A binder for this site must cover exposed aromatic and aliphatic side chains while also satisfying the polar backbone groups of the strands and loops that carry them. The target is an (S)-ureidoglycine aminohydrolase cupin domain-containing protein from a Gammaproteobacteria bacterium, and the binder is a helical minibinder of 75 residues. All structures and binding outcomes here are predictions from a modeled interface, not measurements.

Target sequence: MVNNTGFLKTTVNANEYEPFMIGDKQAGEVHWLGTTNSSDLPTFSGLWRCEPMKFDYEFPGDEYIHVLEGSLLIETETENYNLNKGDVVLFHKGIKSVWTIKSSFKKFFVIDNC

Starting binder sequence: SKYQRLKKAIEEFVPYAKEQGLKSAAFIFESVLAQYEFNSEKEFRAVMKFIDFLAVLMTPKVREKLEELLDEALN

Predicted complex (target, then binder):
């Protein structure tokens, strides 16, 4: 039984990842922590990892990212953002971007307002 | 009711996801089963948004199984 006590736990050292798809293309792997429905829109959280590649990504919700390993370039219409280990950032829902994973990358994420 | 049929589709998907090695996805679906009573339109819509979000992120094989279970339950 998953969490009916209000407690969810995983670890950044988790080794159980699943394919993460954007369209028909695999864009890394995901390890989900949980979801919550305190609003009418779901919130998702977990770990995501990816070897070097490039892909288009439109943010489906407000996404908080904590970079745990590696480097990522996010290009948007207005700015380019270089993200490195330790960075904590927020991208708002609807931003169209291109992601370039520069090195074996891992993040913790929360996607809200989906 | 469609609410209980949706619940059953998710209950059936969980063991399939585990068989496919998708332990964290199965964990999330189990969390939905624990959080919702499956007895209102508000909950139905929220659960369907949850499913729609996750389904497009799954491999084609797994997504097709989930869509099959939902189609059987809701149509």
């Amino acid at each position: 039984m998953v969490n009916n006590t209000g407690f969810l736990k995983t670890t950044v050292n988790a080794n159980e990842y699943e394919p993460f798809m954007i369209g028909d293309k695999q864009a890394g792997e995901v390890h989900w922590l949980g979801t919550t429905n305190s609003s009418d829109l779901p919130t998702f959280s977990g770990l995501w990892r990816c070897e070097p590649m490039k892909f288009d990504y439109e943010f489906p919700g407000d996404e908080y990212i904590h970079v745990l390993e590696g480097s990522l370039l996010i290009e948007t219409e207005t700015e380019n953002y270089n993200l490195n280990k330790g960075d904590v950032v927020l991208f708002h829902k609807g931003i169209k971007s291109v992601w370039t994973i520069k090195s074996s990358f891992k993040k913790f994420f929360v996607i809200d307002n989906c | 009711s469609k609410y209980q049929r949706l619940k059953k589709a998710i209950e059936e998907f969980v063991p399939y996801a585990k068989e496919q090695g998708l332990k964290s996805a199965a964990f999330i679906f189990e969390s939905v089963l624990a959080q919702y009573e499956f007895n209102s339109e508000k909950e139905f819509r929220a659960v369907m948004k949850f499913i729609d979000f996750l389904a497009v992120l799954m491999t084609p094989k797994v997504r097709e199984k989930l869509e099959e279970l939902l189609d059987e339950a809701l149509n």

Each variant is compared with the parent sequence, meaning the best design up to that point. Substitutions always refer to the binder.

## Variant 1: p.Ser24Thr + p.Leu57Ala

Ser24, in helix 2, hydrogen-bonds to target Glu18 and the Trp32 backbone and rests against His31 and Trp32. Leu57, in helix 3, contacts target Phe20 and Trp32 and shares a backbone hydrogen bond with Met21. Together, the substitutions tend to improve predicted binding, and both are carried forward. Thr24 keeps the serine's contacts, while Ala57 gives up only Trp32. The added threonine methyl may improve the fit, but neither substitution can be credited alone.

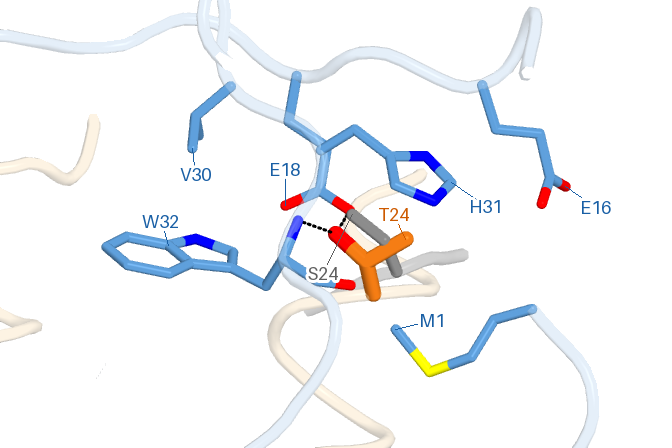
p.Ser24Thr near target Glu18, His31 and Trp32, with the old side chain gray, the new one orange and target residues blue. Only one of the repeated predictions is pictured each time, with dashes for its possible hydrogen bonds; the description keeps to bonds found in a majority of the models.

## Variant 2: p.Lys23Tyr

Lys23, in helix 2, forms a salt bridge with target Glu16 and bonds to Glu18 through its own backbone. Computed binding with tyrosine is essentially unaltered, and the parent sequence stays. The backbone bond persists without the salt bridge, suggesting that the charge pair contributes little.

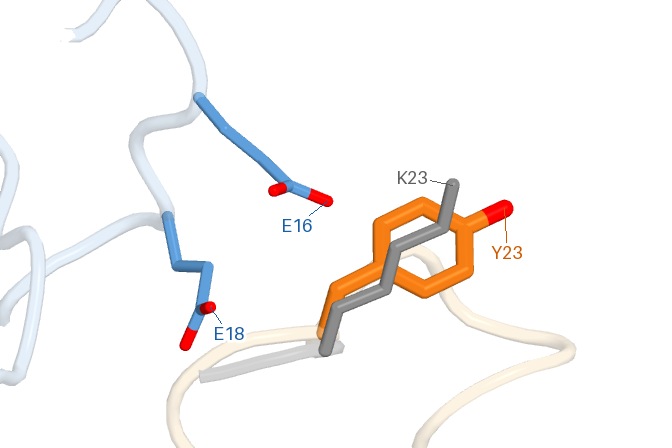
p.Lys23Tyr beside target Glu16 and Glu18.

## Variant 3: p.Ser31Gln

Ser31, in helix 2, has no stable contact with the target. The predicted effect of glutamine on binding is favorable, and it joins the parent sequence. Gln31 lies against target Leu8 and Gly34 and hydrogen-bonds to the backbone of Leu33 and Thr35. Its longer side chain probably delivers an amide to groups that serine cannot reach.

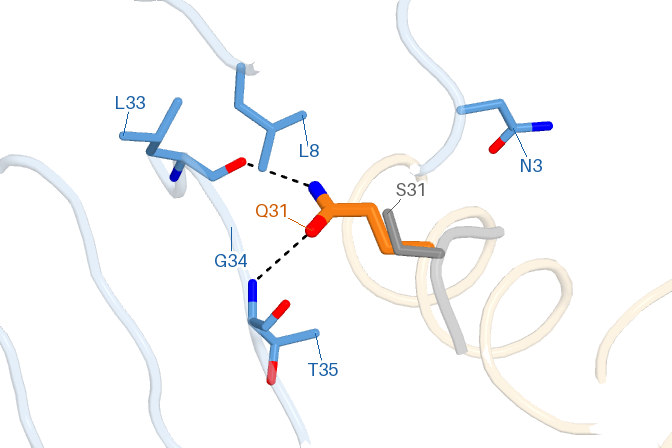
p.Ser31Gln with target Leu8, Leu33, Gly34 and Thr35.

## Variant 4: p.Met58Asn

Met58, in the loop after helix 3, only grazes target Met21. The model suggests that asparagine leaves affinity far lower than before, so methionine stays. Asn58 also grazes Met21, but contacts shift elsewhere. Binder Gln31 loses its bond to target Thr35, binder Phe50 leaves that same residue, and binder Lys49 trades target Leu41 for Cys114. A new bond from binder Lys42 to the target Asn37 backbone does not compensate. Methionine may support the binder's own structure, and thereby its seating.

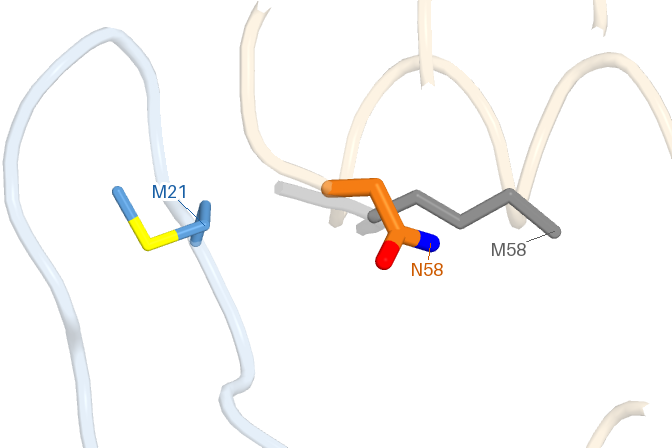
p.Met58Asn next to target Met21.

## Variant 5: p.Gln31Ile

Gln31 contacts target Leu8 and Gly34 and bonds to the Leu33 and Thr35 backbone. With isoleucine in its place, the binder is expected to grip more loosely than the parent sequence, which is retained. Ile31 keeps only the Leu8 contact, although binder Gln35 now meets target Asn37. The likely cost is the hydrogen bonding that a hydrocarbon side chain cannot supply.

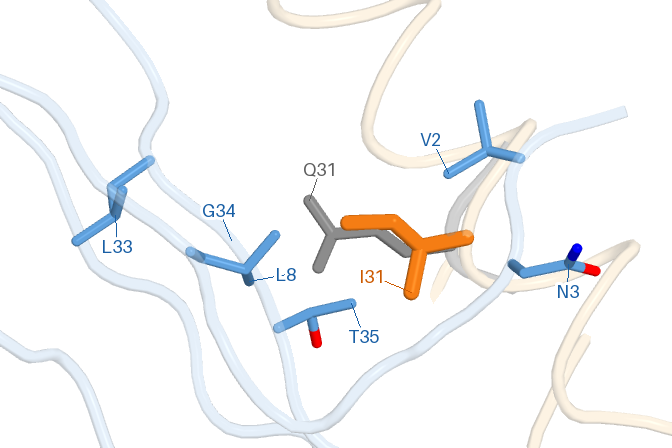
p.Gln31Ile among target Leu8, Leu33, Gly34 and Thr35.

## Variant 6: p.Phe27Tyr + p.Glu30Lys

In helix 2, Phe27 leans on target Leu8, while Glu30 makes no lasting target contact. This pair tends to worsen predicted binding greatly and is dropped. The binder cannot be placed reliably on the target, so there are no new contacts to explain the result or to separate the added hydroxyl from the charge reversal.

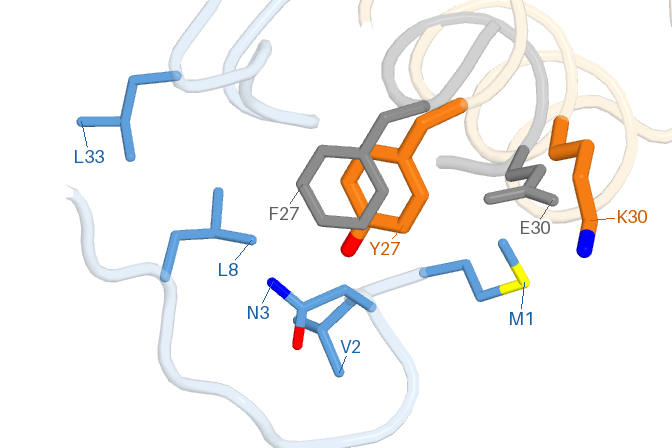
p.Phe27Tyr + p.Glu30Lys with target Val2, Asn3, Leu8 and Leu33.

## Variant 7: p.Ala34Gln + p.Gln35Tyr

Further along helix 2, Ala34 brushes target Asn4, and Gln35 bonds to the backbone of target Thr35. Computed binding for the pair is much weaker, and neither substitution is kept. Gln34 gains a bond to the Asn4 backbone, while Tyr35 lies on target Thr35 and Thr36 without the former hydrogen bond. Binder Arg63 reaches the target Gly23 backbone, but binder Tyr36 and Lys49 lose their packing with target Asn37 and Pro42, respectively. The added bulk may displace this end of the interface.

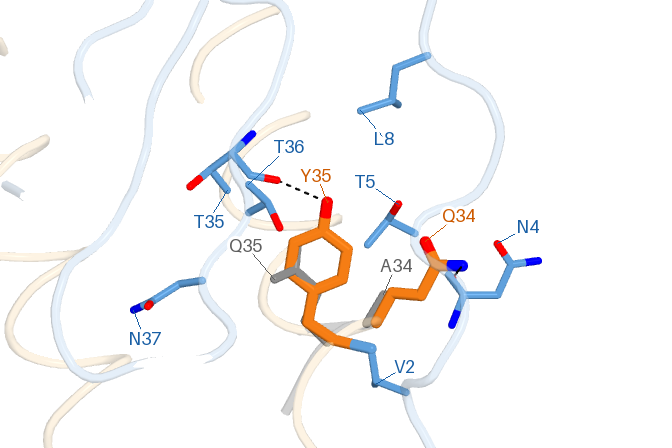
p.Ala34Gln + p.Gln35Tyr near target Asn4, Thr35, Thr36 and Asn37.

## Variant 8: p.Thr24Ser + p.Thr59Ala

Thr24 engages target Glu18, His31 and Trp32, and the binder's loop residue Thr59 rests on target Pro19. The predicted effect is strongly unfavorable, so both threonines remain. Ser24 preserves the same contacts, whereas Ala59 leaves Pro19 and only skims target Met21. Lost loop packing is a plausible cause, though removing the methyl at position 24 may also matter.

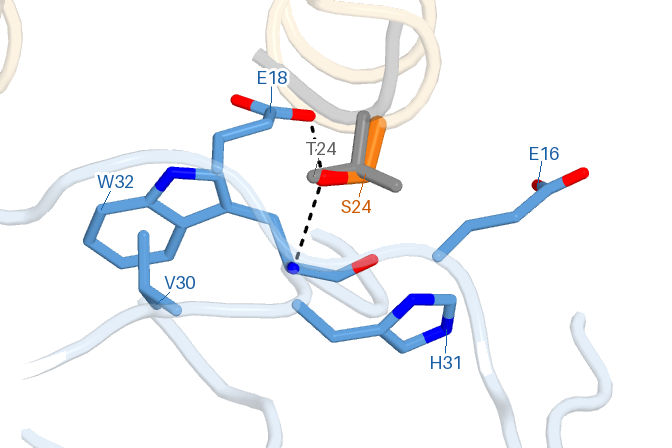
p.Thr24Ser beside target Glu18, His31 and Trp32.

## Variant 9: p.Phe50Ile

Phe50, in helix 3, sits against target Thr35, Asn37, Pro42 and Phe44. The model suggests that isoleucine leaves affinity far higher than before, and this variant becomes the parent sequence. Ile50 retains all of these partners except Asn37, and binder Phe53 loses contact with target Ile111. The contacts alone do not explain the gain; a compact, branched side chain may fit with less strain than a ring.

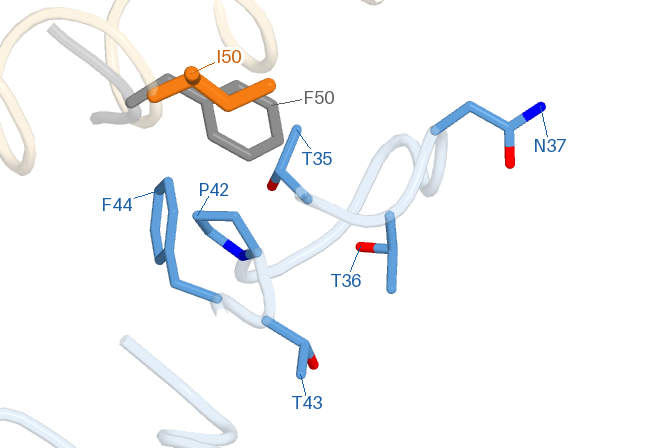
p.Phe50Ile with target Thr35, Asn37, Pro42 and Phe44.

## Variant 10: p.Gln31Phe + p.Phe53Val

Gln31 touches target Leu8 and bonds to the Leu33 and Thr35 backbone, while Phe53, in helix 3, covers target Trp32, Phe44, Pro60 and Cys114. Once both are replaced, the binder is expected to grip far more loosely, and the parent sequence stands. No dependable bound arrangement emerges. Removing the amide and shrinking a hydrophobic anchor could each contribute.

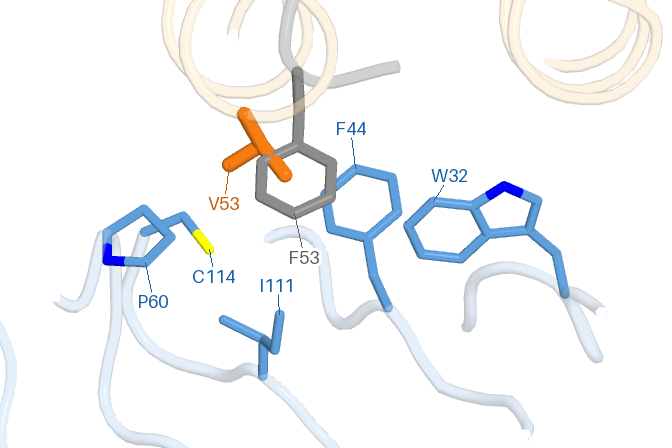
p.Phe53Val among target Trp32, Phe44, Pro60, Ile111 and Cys114.

## Variant 11: p.Ile28Phe + p.Pro60Val

Ile28, in helix 2, lies over target Trp32, Gly34 and Thr35, and binder Pro60, in helix 4, just reaches target Met21. The combination tends to worsen predicted binding sharply and is set aside. Phe28 adds target Leu33 and Phe44, Val60 grazes target Asp24, and binder Phe27 and Phe53 pick up target Val2 and Ile111, respectively. However, binder Gln31 loses its Thr35 bond, and packing against target Asn37 and Leu41 disappears. The ring may wedge neighboring contacts apart, or losing proline may alter helix 4.

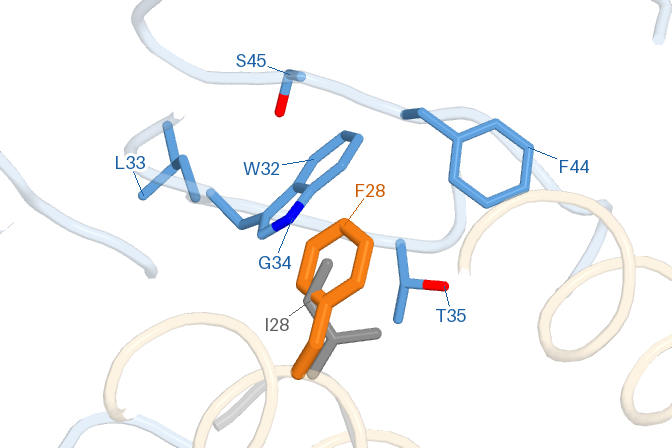
p.Ile28Phe against target Trp32, Leu33, Gly34, Thr35 and Phe44.

## Variant 12: p.Gly21Tyr + p.Ile28Val

Gly21, in the loop before helix 2, makes marginal contact with target Glu18, while Ile28 covers target Trp32, Gly34 and Thr35. Computed binding is weaker, and the parent sequence is unchanged. Tyr21 engages Glu18 no more than glycine does, and Val28 loses Gly34. Valine may underfill the space, or the loop may need glycine's flexibility.

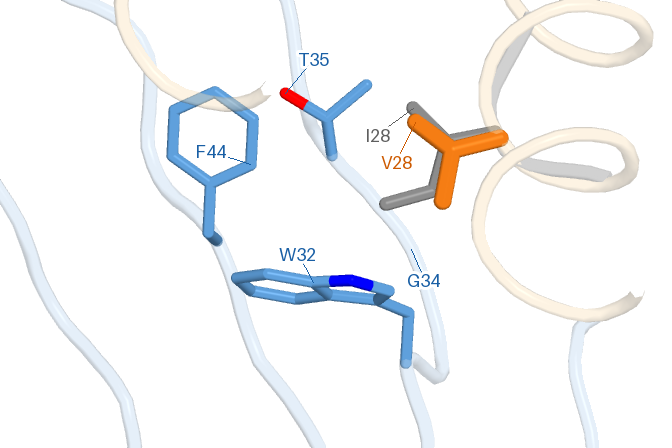
p.Ile28Val near target Trp32, Gly34, Thr35 and Phe44.

## Variant 13: p.Phe27Ser

In the current parent sequence, Phe27 only brushes target Met1 and Asn3. The predicted effect of serine is roughly null, and it is not adopted. Ser27 has no persistent target contact, while binder Tyr36 gains a hydrogen bond to target Asn37. The ring therefore appears dispensable in this background.

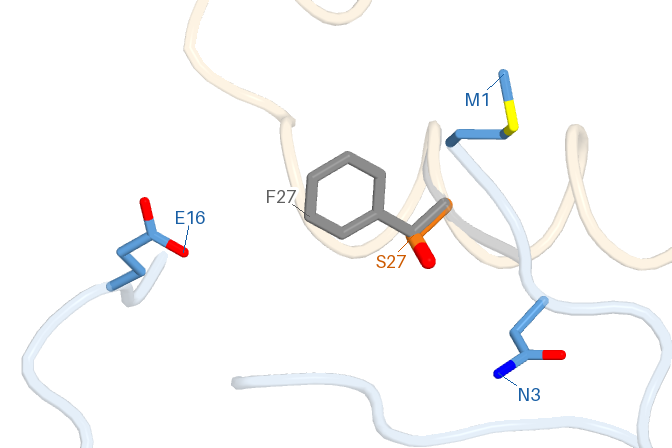
p.Phe27Ser with target Met1, Asn3 and Glu16.

## Variant 14: p.Gln31Asn + p.Ala57Tyr

Gln31 meets target Leu8 and the Leu33 and Thr35 backbone; Ala57 contacts target Phe20 and pairs with the Met21 backbone. The model suggests that affinity stays about where it was, so neither substitution is carried forward. The shorter Asn31 loses its hydrogen bonds and only skims target Asn3 and Leu8. Tyr57 keeps the alanine's contacts, and binder Tyr36 gains a bond to target Asn37. That bond or the larger surface of Tyr57 may offset a loss at position 31.

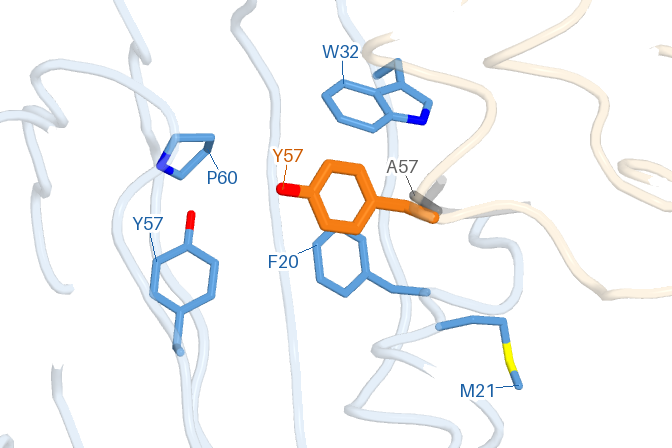
p.Ala57Tyr beside target Phe20, Met21 and Trp32.

## Variant 15: p.Lys49Met

Lys49, in helix 3, runs alongside target Leu41 and Pro42. With methionine there, the binder is expected to grip about as tightly as the parent sequence, which is kept. Met49 contacts Pro42 alone, suggesting that neither the charge nor the Leu41 contact is essential.

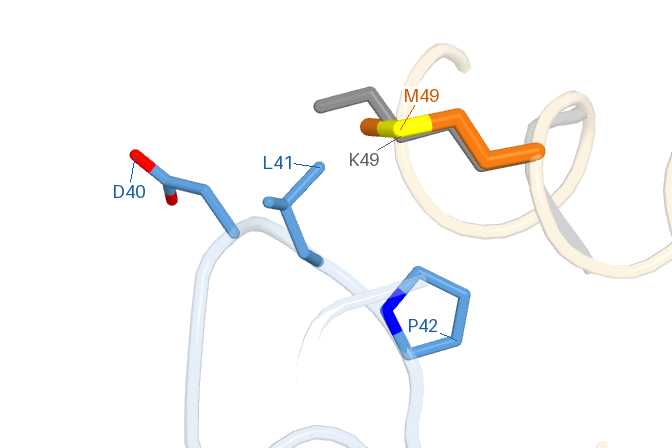
p.Lys49Met near target Asp40, Leu41 and Pro42.

## Variant 16: p.Gln31Val

Gln31 spans from target Leu8 to the backbone of Leu33 and Thr35. Valine here tends to worsen predicted binding, and glutamine stays. Val31 makes no hydrogen bonds to the target and scarcely reaches Leu8. As with isoleucine, the missing amide is the likely cause, and branching close to the backbone may also suit the helix poorly.

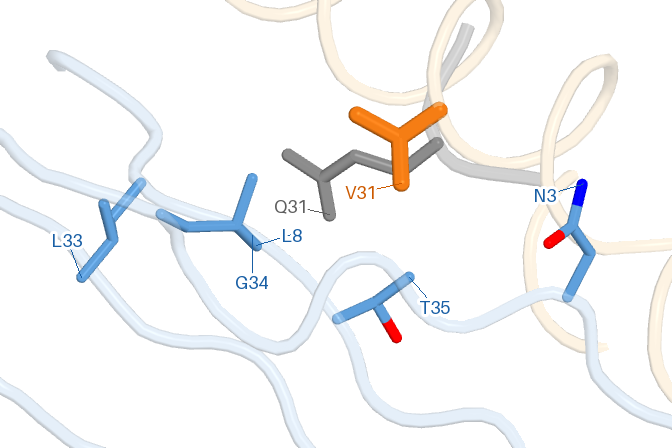
p.Gln31Val with target Leu8, Leu33, Gly34 and Thr35.

## Variant 17: p.Leu22Tyr + p.Val56Lys

Leu22, in the loop before helix 2, rests on target Glu18, and Val56, in helix 3, lightly touches target Met21. The predicted effect is favorable, and both substitutions are kept. Tyr22 retains Glu18, extends onto target Pro19 and hydrogen-bonds to its backbone, while Lys56 remains marginal at Met21. The new contacts point to tyrosine as a possible contributor, but its effect is not isolated from that of lysine.

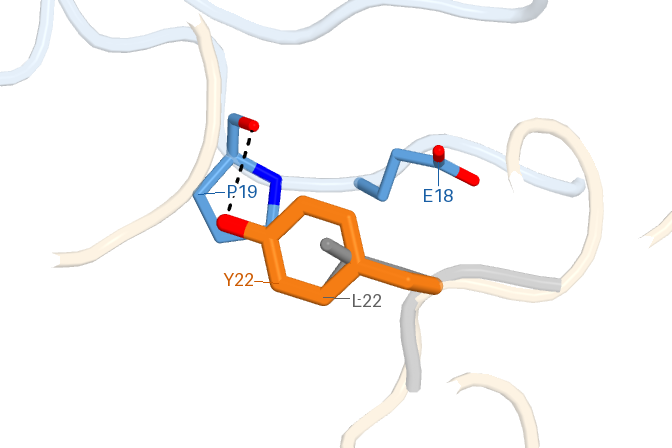
p.Leu22Tyr beside target Glu18 and Pro19.

## The best design and what the predictions favor

Variant 17 is the best design overall, with predicted binding far stronger than at the start. It carries p.Leu22Tyr + p.Ser24Thr + p.Ser31Gln + p.Phe50Ile + p.Val56Lys + p.Leu57Ala, and its interface is modeled with confidence.

Final binder sequence: SKYQRLKKAIEEFVPYAKEQGYKTAAFIFEQVLAQYEFNSEKEFRAVMKIIDFLAKAMTPKVREKLEELLDEALN

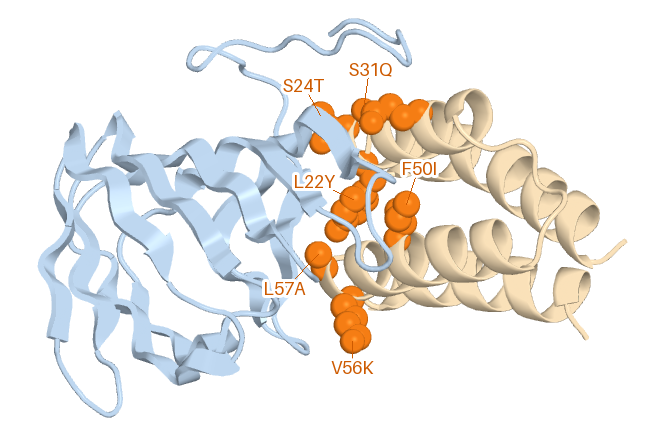
The final complex, with the target pale blue, the binder pale orange and side chains that differ from the start as orange spheres.

The predictions favor hydrogen bonding along helix 2 and the loop before it. The backbone of binder residues 23 to 25 holds target Glu18, while Thr24 and Tyr22, each adopted as part of a pair, bond to the target backbone at Trp32 and Pro19, respectively. Position 31 favors glutamine, whose amide reaches the backbone of target Leu33 and Thr35, over serine, isoleucine or valine.

They also favor carefully sized hydrophobic side chains over target Trp32 and Phe44. Binder Ile28, Ile50, Phe53 and Leu54 cover this patch, with the clearest evidence for isoleucine over phenylalanine at position 50. Position 57 keeps its backbone bond to target Met21 with small or large side chains, and the positive charges at positions 23 and 49 appear optional.

The predictions argue against asparagine in place of Met58, despite its slight target contact. Less specifically, because the substitutions come in pairs, they disfavor resizing Ile28, shrinking Phe53 or Thr59, adding bulk at positions 34 and 35, and combining Tyr27 with Lys30.